Designing a nanobody against a PBECR2 nuclease fold protein

The target is a PBECR2 nuclease fold domain-containing protein from Acinetobacter, possibly just one domain of it. The site combines strands, neighboring loops and a short helical stretch. Every structure and binding effect here comes from computation, and none has been measured.

Target sequence: MTSAVTNQKTSTDYGLIKLKEVDIRYFNEKPELLEMGDNADEALVILSNAFGVSKITPVRVVPIFGLNLVIKIESLPHIIQKRENGRERFALFAQITLNKPYEVWQTLYDDGSYRYVYIGLFRDSKYHIAVVISIFPDGNVLWNYMNGELRSIEKFRKGILQYCTENTAKK

Starting nanobody: EVQLVESGGGLVQAGGSLRLFCAASGFTDGTLLWAWLRQAPGKRREWVALILRNKRAVYADSVKDRFTISRDNAKNTVSLQMNSLKPEDTAIYFCARNFQKVPFLWGQGTQVTVSS

Structure prediction before any mutation:
């Protein structure tokens, strides 16, 4: 499993405020949590249905904020591979974030690749999200997402800033 | 549609200076950040510098203290002053702006060649 390179510019280097300081008007309304699958096969069905892909329609290309996203059913299993995380439950959080992110970063990973990381913040929720899009020659592929509390999402704010709001930078 | 046009490139001896410019055509009100990237032959595109609307700038370590990014919010332009140029700065330089609702584009770029 590849991971983001730790020695790259962070939100602090850009002079950005911490996520806990972000004005609530930049938070999305939280969607429902989907049901947790009993096993990986059920989790994949839940996730595939949420993203509109199947064995019959194995690839879907959709516009999102800032780019065209490729969703491949073959890429979804690793998102739900650790069953204790139950990530399929957060598919709607990921979808909202892809269309209305708080920030977008282009982050270097230790395999030498860059990926886009979309940061999503949600009202009245302990859960927020980072959605990872891998950059390939043939497209920008939905790769992974991680739900967490605000302080856990802070670690994803690194690399090359691609989008921020007016409330992002310190005065 | 917004188009980005880079200019100011050329051939310069090591130790020399160049100033690159980027202008946006079309409506770009709401540009929150500008960036410069570069791509050397056979290498991946890398970022060089970024500047926020409040003019706070961030630089790649390889160009820090030699390059200065600046922006003119009224003219919707960004520039890159490159001093103490080295042969390893040879690349095509591209300007970029923050994501919008539409796919992000770069211009054609401007070639910078630094001879030893």
């Amino acid at each position: 499993m590849t991971s983001a390179v730790t020695n790259q510019k962070t939100s602090t280097d850009y002079g950005l405020i911490k996520l806990k300081e972000v004005d609530i008007r930049y938070f999305n309304e939280k969607p429902e949590l989907l049901e947790m699958g009993d096993n990986a096969d059920e989790a994949l069905v839940i996730l595939s249905n949420a993203f509109g892909v199947s064995k019959i329609t194995p690839v879907r290309v959709v516009p999102i904020f800032g780019l065209n996203l490729v969703i491949k059913i073959e890429s979804l299993p690793h998102i739900i591979q650790k069953r204790e995380n139950g990530r399929e439950r957060f598919a709607l959080f990921a979808q909202i974030t892809l269309n209305k992110p708080y920030e977008v970063w282009q982050t270097l990973y230790d395999d030498g690749s860059y990926r886009y990381v979309y940061i999503g913040l949600f009202r009245d929720s302990k859960y927020h999200i980072a959605v990872v899009i891998s950059i390939f020659p043939d497209g920008n592929v939905l790769w992974n997402y991680m739900n967490g509390e605000l302080r856990s999402i802070e670690k994803f704010r690194k690399g090359i800033l691609q989008y921020c709001t007016e409330n992002t930078a310190k005065k | 549609e917004v188009q980005l046009v880079e200019s100011g490139g050329g051939l310069v001896q090591a130790g020399g200076s160049l100033r690159l410019f980027c202008a946006a055509s079309g409506f770009t009100d709401g540009t929150l950040l500008w960036a410069w990237l570069r791509q050397a032959p056979g290498k991946r595109r890398e970022w060089v510098a970024l500047i926020l609307r409040n003019k706070r700038a961030v630089y790649a370590d390889s160009v820090k203290d030699r390059f200065t990014i600046s922006r003119d919010n009224a003219k919707n332009t960004v520039s890159l002053q490159m001093n103490s140029l080295k042969p390893e700065d040879t690349a095509i330089y591209f300007c970029a702006r923050n994501f919008q609702k539409v796919p992000f584009l770069w211009g054609q770029g401007t070639q910078v060649t630094v001879s030893s």

Numbering is sequential along each chain and follows no antibody scheme. The nanobody's CDR2 lies against target Y14, while its CDR3 covers a mostly nonpolar patch around target L67, V104 and Y116. All substitutions are in the nanobody. Each mutant is built on and compared with the baseline, the best design so far.

Problem: What do L52F in CDR2 and Q100L in CDR3 do together?

Solution: Predicted affinity decreases sharply, and the mutant cannot be placed reliably. L52 only grazes target Y14, L16 and L161, while Q100 has a backbone hydrogen bond with target G66. A ring may be too bulky at 52, but either substitution could be responsible.

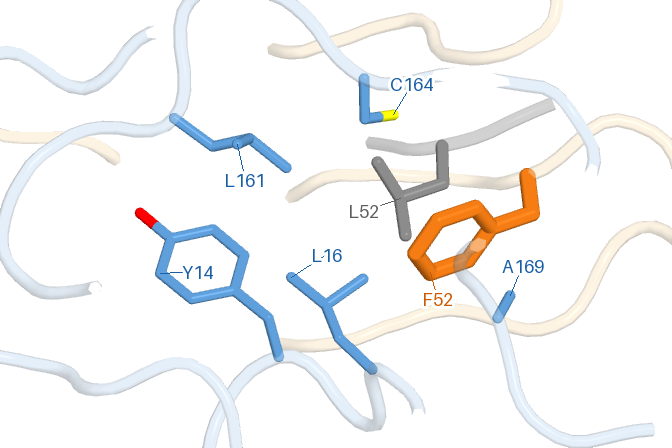
L52F near target Y14, L16 and L161, with the old side chain gray, the new one orange and target residues blue. These views use one predicted model apiece and draw its polar contacts as dashes; the text goes by what most predictions agree on, which may be fewer bonds.

Problem: How does F99R in CDR3 fare?

Solution: It brings a large decrease in predicted affinity and leaves the binding position uncertain. F99 packs against target F65, G66, L67, V104, Y116 and Q162. Arginine probably suits this patch poorly because burying a charge without a partner is costly.

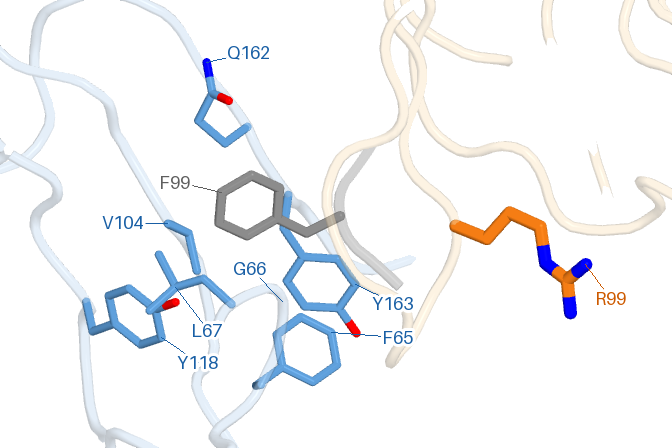
F99R, laid onto the earlier pose, near target F65, L67 and V104.

Problem: What happens with V58D in CDR2 and F104Y in CDR3?

Solution: Predicted affinity decreases, and no dependable pose emerges. V58 packs against target K9 and Y14, while F104 brushes target G66 and Q162. Aspartate may sacrifice that packing and repel target D13, though its effect cannot be separated from tyrosine's.

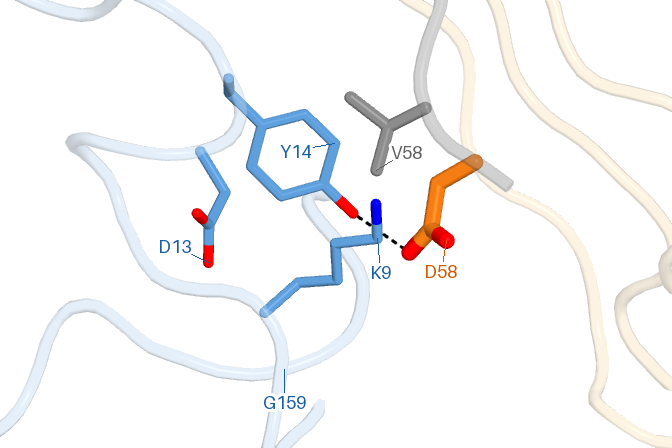
V58D beside target K9, D13 and Y14.

Problem: What about R56N in CDR2 with F104W in CDR3?

Solution: Predicted affinity increases, making this the new baseline. R56 hydrogen bonds to the backbone of target D13 and Y14 and packs on Y14 and G15; the shorter asparagine keeps only the Y14 bond. Tryptophan, with its larger ring and NH donor, turns a glancing contact with target Q162 into packing and a hydrogen bond.

Elsewhere, nanobody W47 gains a hydrogen bond to target Q106 and nanobody N98 gains one to the target's Q162 backbone, while F99 loses some packing. Neither substitution can take sole credit.

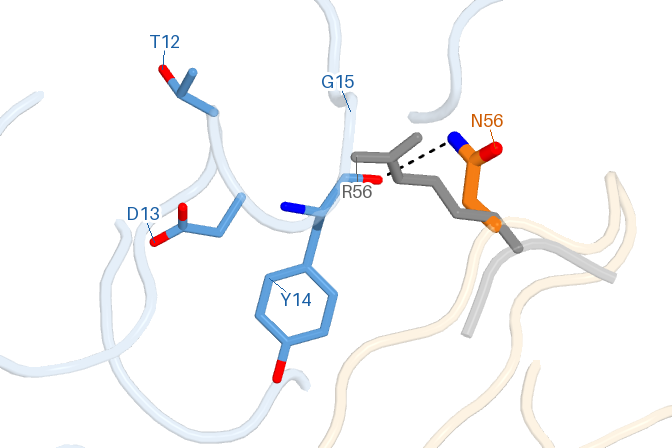
R56N beside target D13, Y14 and G15.

Problem: How does pairing N54W in CDR2 with Q100V in CDR3 turn out?

Solution: A steep decrease in predicted affinity follows, with no trustworthy model of the complex. N54 skims target A169 and K170, and Q100 now packs on target Y163. Both polar side chains become hydrophobic, and either could be at fault.

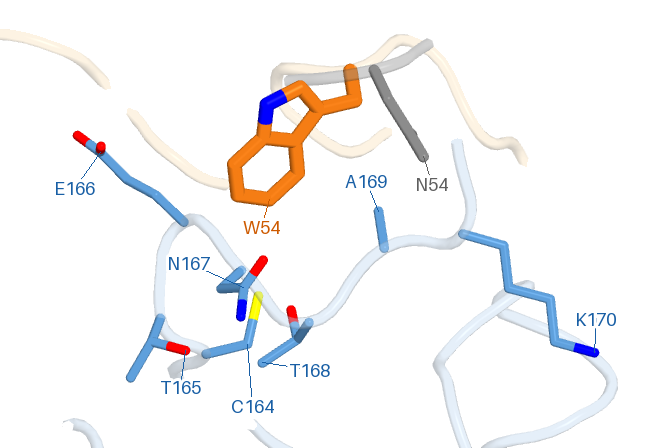
N54W near target E166, A169 and K170.

Problem: What does N54L do alone?

Solution: Predicted affinity decreases greatly, and the pose is unresolved. Asparagine's faint contacts with target A169 and K170 do not explain so large an effect. It may instead support the CDR2 turn, which leucine could distort.

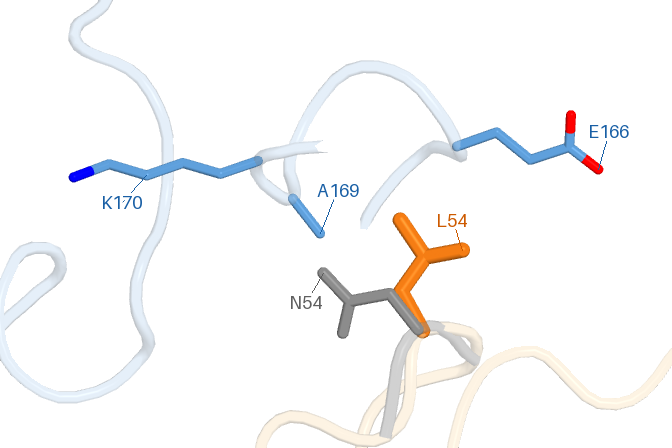
N54L, laid onto the earlier pose, near target E166, A169 and K170.

Problem: What comes of K101G and P103N, both in CDR3?

Solution: The pair increases predicted affinity and becomes the baseline. Glycine gives up lysine's packing on target F65 and sits lightly against F65, G66, Q162 and Y163. Proline only grazes target G66, whereas asparagine hydrogen bonds to its backbone. Between them, nanobody V102 gains packing on target Q162. Together they may give the loop more freedom to settle.

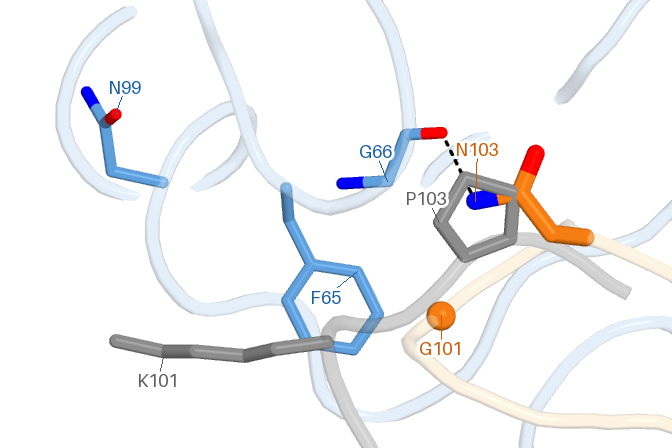
K101G and P103N near target F65 and G66.

Problem: What is the effect of V102P in CDR3?

Solution: Predicted affinity increases, and proline is carried into the baseline. Valine packs on target G66, L67, V104, Y116 and Q162, much of the patch that F99 covers in the starting design. Proline keeps all but Q162, and nanobody N103 loses its hydrogen bond to G66. Added contacts therefore cannot explain the gain. Proline's compact ring may hold the loop in a shape that fits.

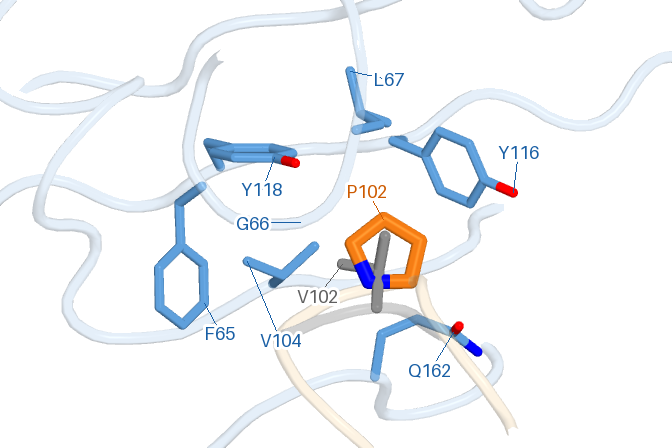
V102P among target G66, L67, V104 and Y116.

Problem: Does K55G in CDR2 make a difference?

Solution: Predicted affinity is essentially unchanged, so the baseline stays. Neither lysine nor glycine keeps steady contact with the target, which suggests this side chain matters little to binding.

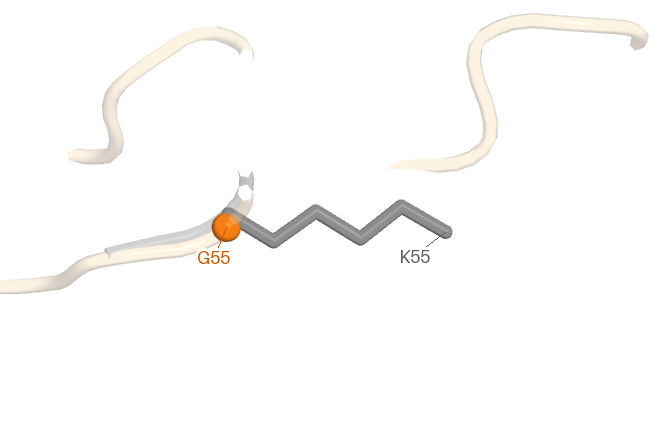
K55G, with no target residue close enough to be drawn.

Problem: How does the site respond to P102Y?

Solution: Predicted affinity decreases. Tyrosine adds packing on target F65, Y118, Q162 and Y163, plus a hydrogen bond to Y118, but loses proline's contacts with L67 and Y116. Reaching more residues apparently does not make up for proline's fit or rigidity.

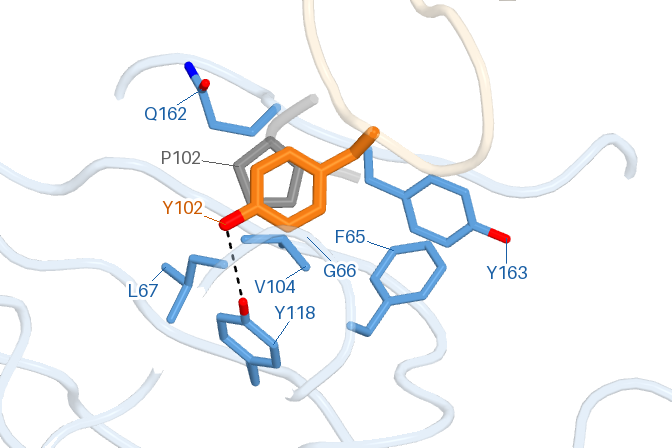
P102Y near target F65, V104 and Y118, with the old binder laid onto the new pose.

Problem: What follows from L32H in CDR1 with V58Q in CDR2?

Solution: The result is a decrease in predicted affinity. Histidine exchanges leucine's light contacts with target Y163, C164 and E166 for one with N167. Glutamine retains valine's packing on target D13 and Y14, reaches K9 and hydrogen bonds to the D13 backbone. Meanwhile, nanobody L50 loses its packing on target I160. The new bond may not repay the cost of placing polar groups here.

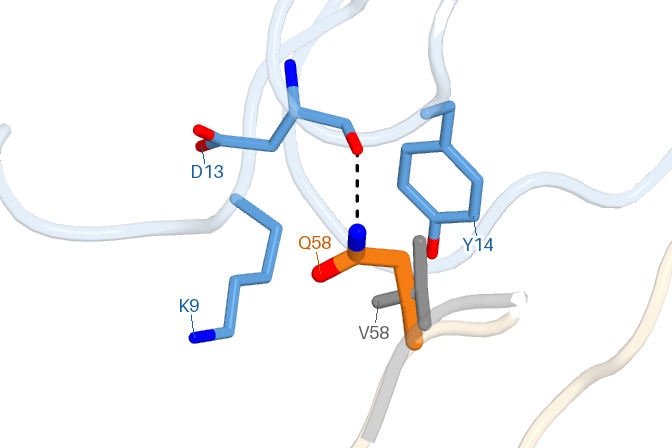
V58Q beside target K9, D13 and Y14.

Problem: What if Q100F and P102F go into CDR3 together?

Solution: Predicted affinity decreases by a wide margin. Q100 packs on target F65 in this baseline, but F100 makes no lasting contact. F102 keeps proline's partners and adds target F65, Y118 and Q162, while nanobody L50 again leaves target I160. Two large rings may shift the nanobody's seating.

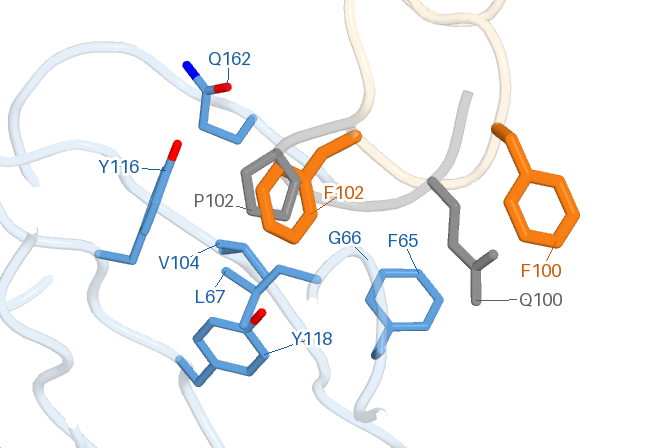
Q100F and P102F near target F65, L67, Y116 and Y118.

Problem: What does N56I in CDR2 change?

Solution: Predicted affinity holds about level, and asparagine stays. Isoleucine replaces the hydrogen bond to the target's Y14 backbone with packing on the same residue. Either way of meeting Y14 seems to serve.

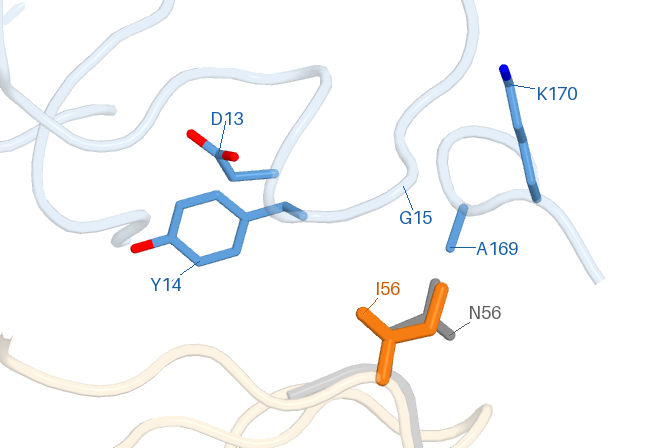
N56I beside target D13, Y14 and G15.

Problem: How do A57G in CDR2 and G101V in CDR3 perform?

Solution: They produce a large decrease in predicted affinity. Position 57 loses its faint contact with target D13. V101 goes beyond glycine's light touch, packing on target F65, V104, Q162 and Y163 and forming a backbone hydrogen bond with G66. These gains do not explain the result. Branched valine could strain CDR3, or glycine could loosen CDR2.

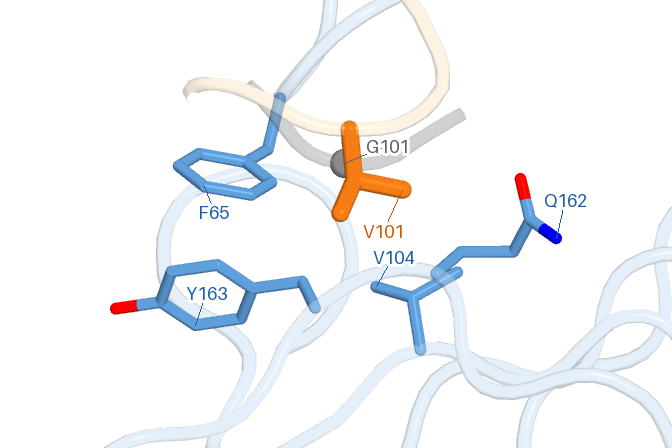
G101V near target F65, V104, Q162 and Y163.

Problem: What do A57R in CDR2 and P102L in CDR3 deliver?

Solution: Here predicted affinity decreases steeply. Arginine, like alanine, only grazes target D13 and forms no salt bridge. Leucine keeps proline's contacts and adds target Y118 and Q162. However, nanobody W47 loses its bond to target Q106, and L50 its packing on target I160. Extra bulk at 102 may displace the nanobody, though arginine could contribute.

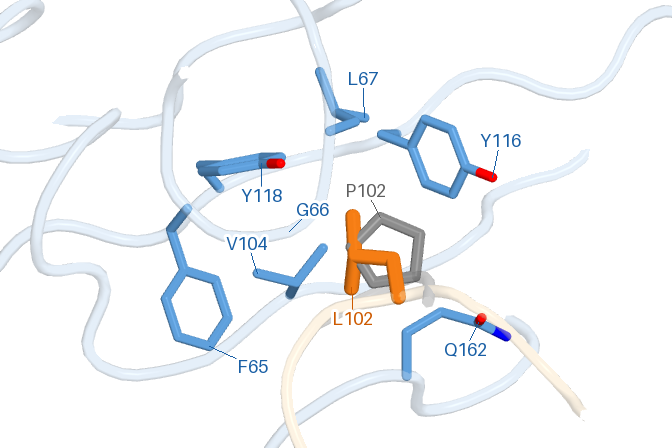
P102L among target L67, V104, Y116 and Y118.

Problem: What happens with N54D?

Solution: There is little change in predicted affinity, and the baseline stands. Asparagine brushes target T168 and A169, and aspartate just A169. Given the leucine result, a small polar side chain seems to matter more here than charge, perhaps by preserving the turn.

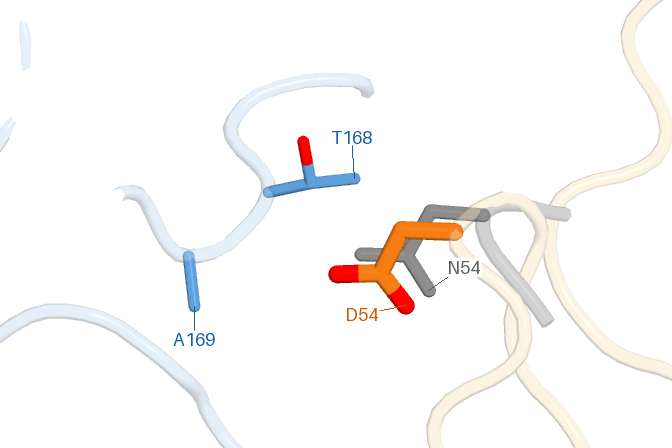
N54D near target T168 and A169.

Problem: How does L32F in CDR1 combine with A57E in CDR2?

Solution: Predicted affinity decreases. Phenylalanine packs on target Y163 and E166, which leucine only skims. Glutamate remains in slight contact with target D13, so repulsion between like charges may outweigh the packing, but neither substitution is tested alone.

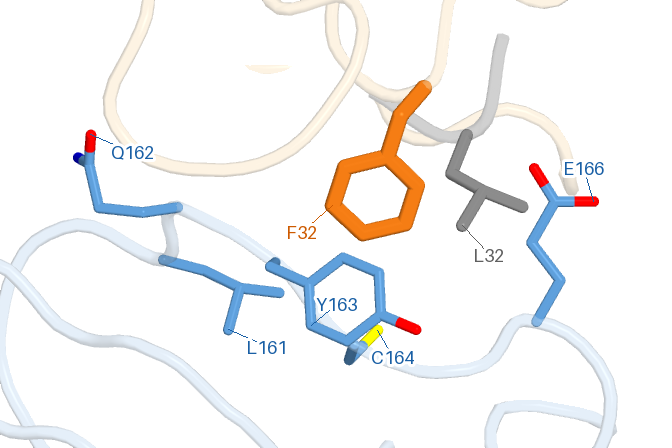
L32F near target Y163, C164 and E166.

The best design overall carries R56N, K101G, V102P, P103N and F104W. Its predicted affinity is far above the starting design's, and its interface is modelled with confidence.

Final nanobody: EVQLVESGGGLVQAGGSLRLFCAASGFTDGTLLWAWLRQAPGKRREWVALILRNKNAVYADSVKDRFTISRDNAKNTVSLQMNSLKPEDTAIYFCARNFQGPNWLWGQGTQVTVSS

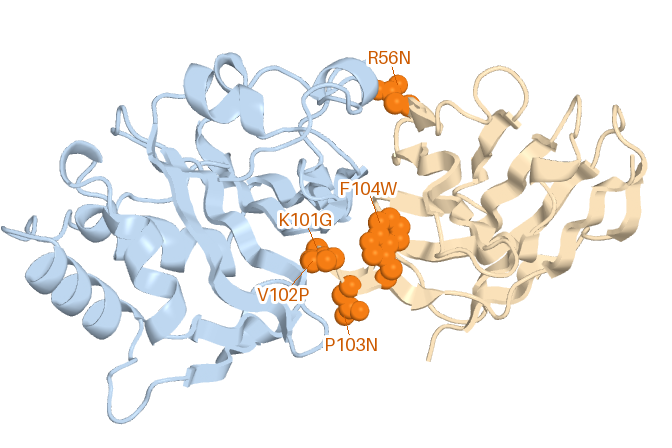
The final complex, with the target pale blue, the nanobody pale orange and side chains that differ from the start as orange spheres.

The predictions favor a compact CDR3 tip, with proline at 102 against target G66, L67, V104 and Y116, flanked by G101 and N103. They also favor nanobody W104 and N98 hydrogen bonding to target Q162, with Q100 resting on target F65.

Around this tip, the favored design sets hydrophobic L33, W47, L50, L52 and V58 against target Y14, I160 and L161, and W47 also hydrogen bonds to target Q106. Salt bridges join nanobody R53 to target E166 and nanobody D61 to target K9. Position 54 accepts asparagine or aspartate, 56 accepts asparagine or isoleucine, and 55 can lose its side chain.

The predictions disfavor leucine at 54, tyrosine at 102 and, in the starting loop, arginine at 99. Other large residues at 102, valine at 101, polar residues at 58 and replacements at 32, 57 or 100 also fare poorly, though only in paired substitutions. On this target, a loop that fits appears to count for more than extra contacts.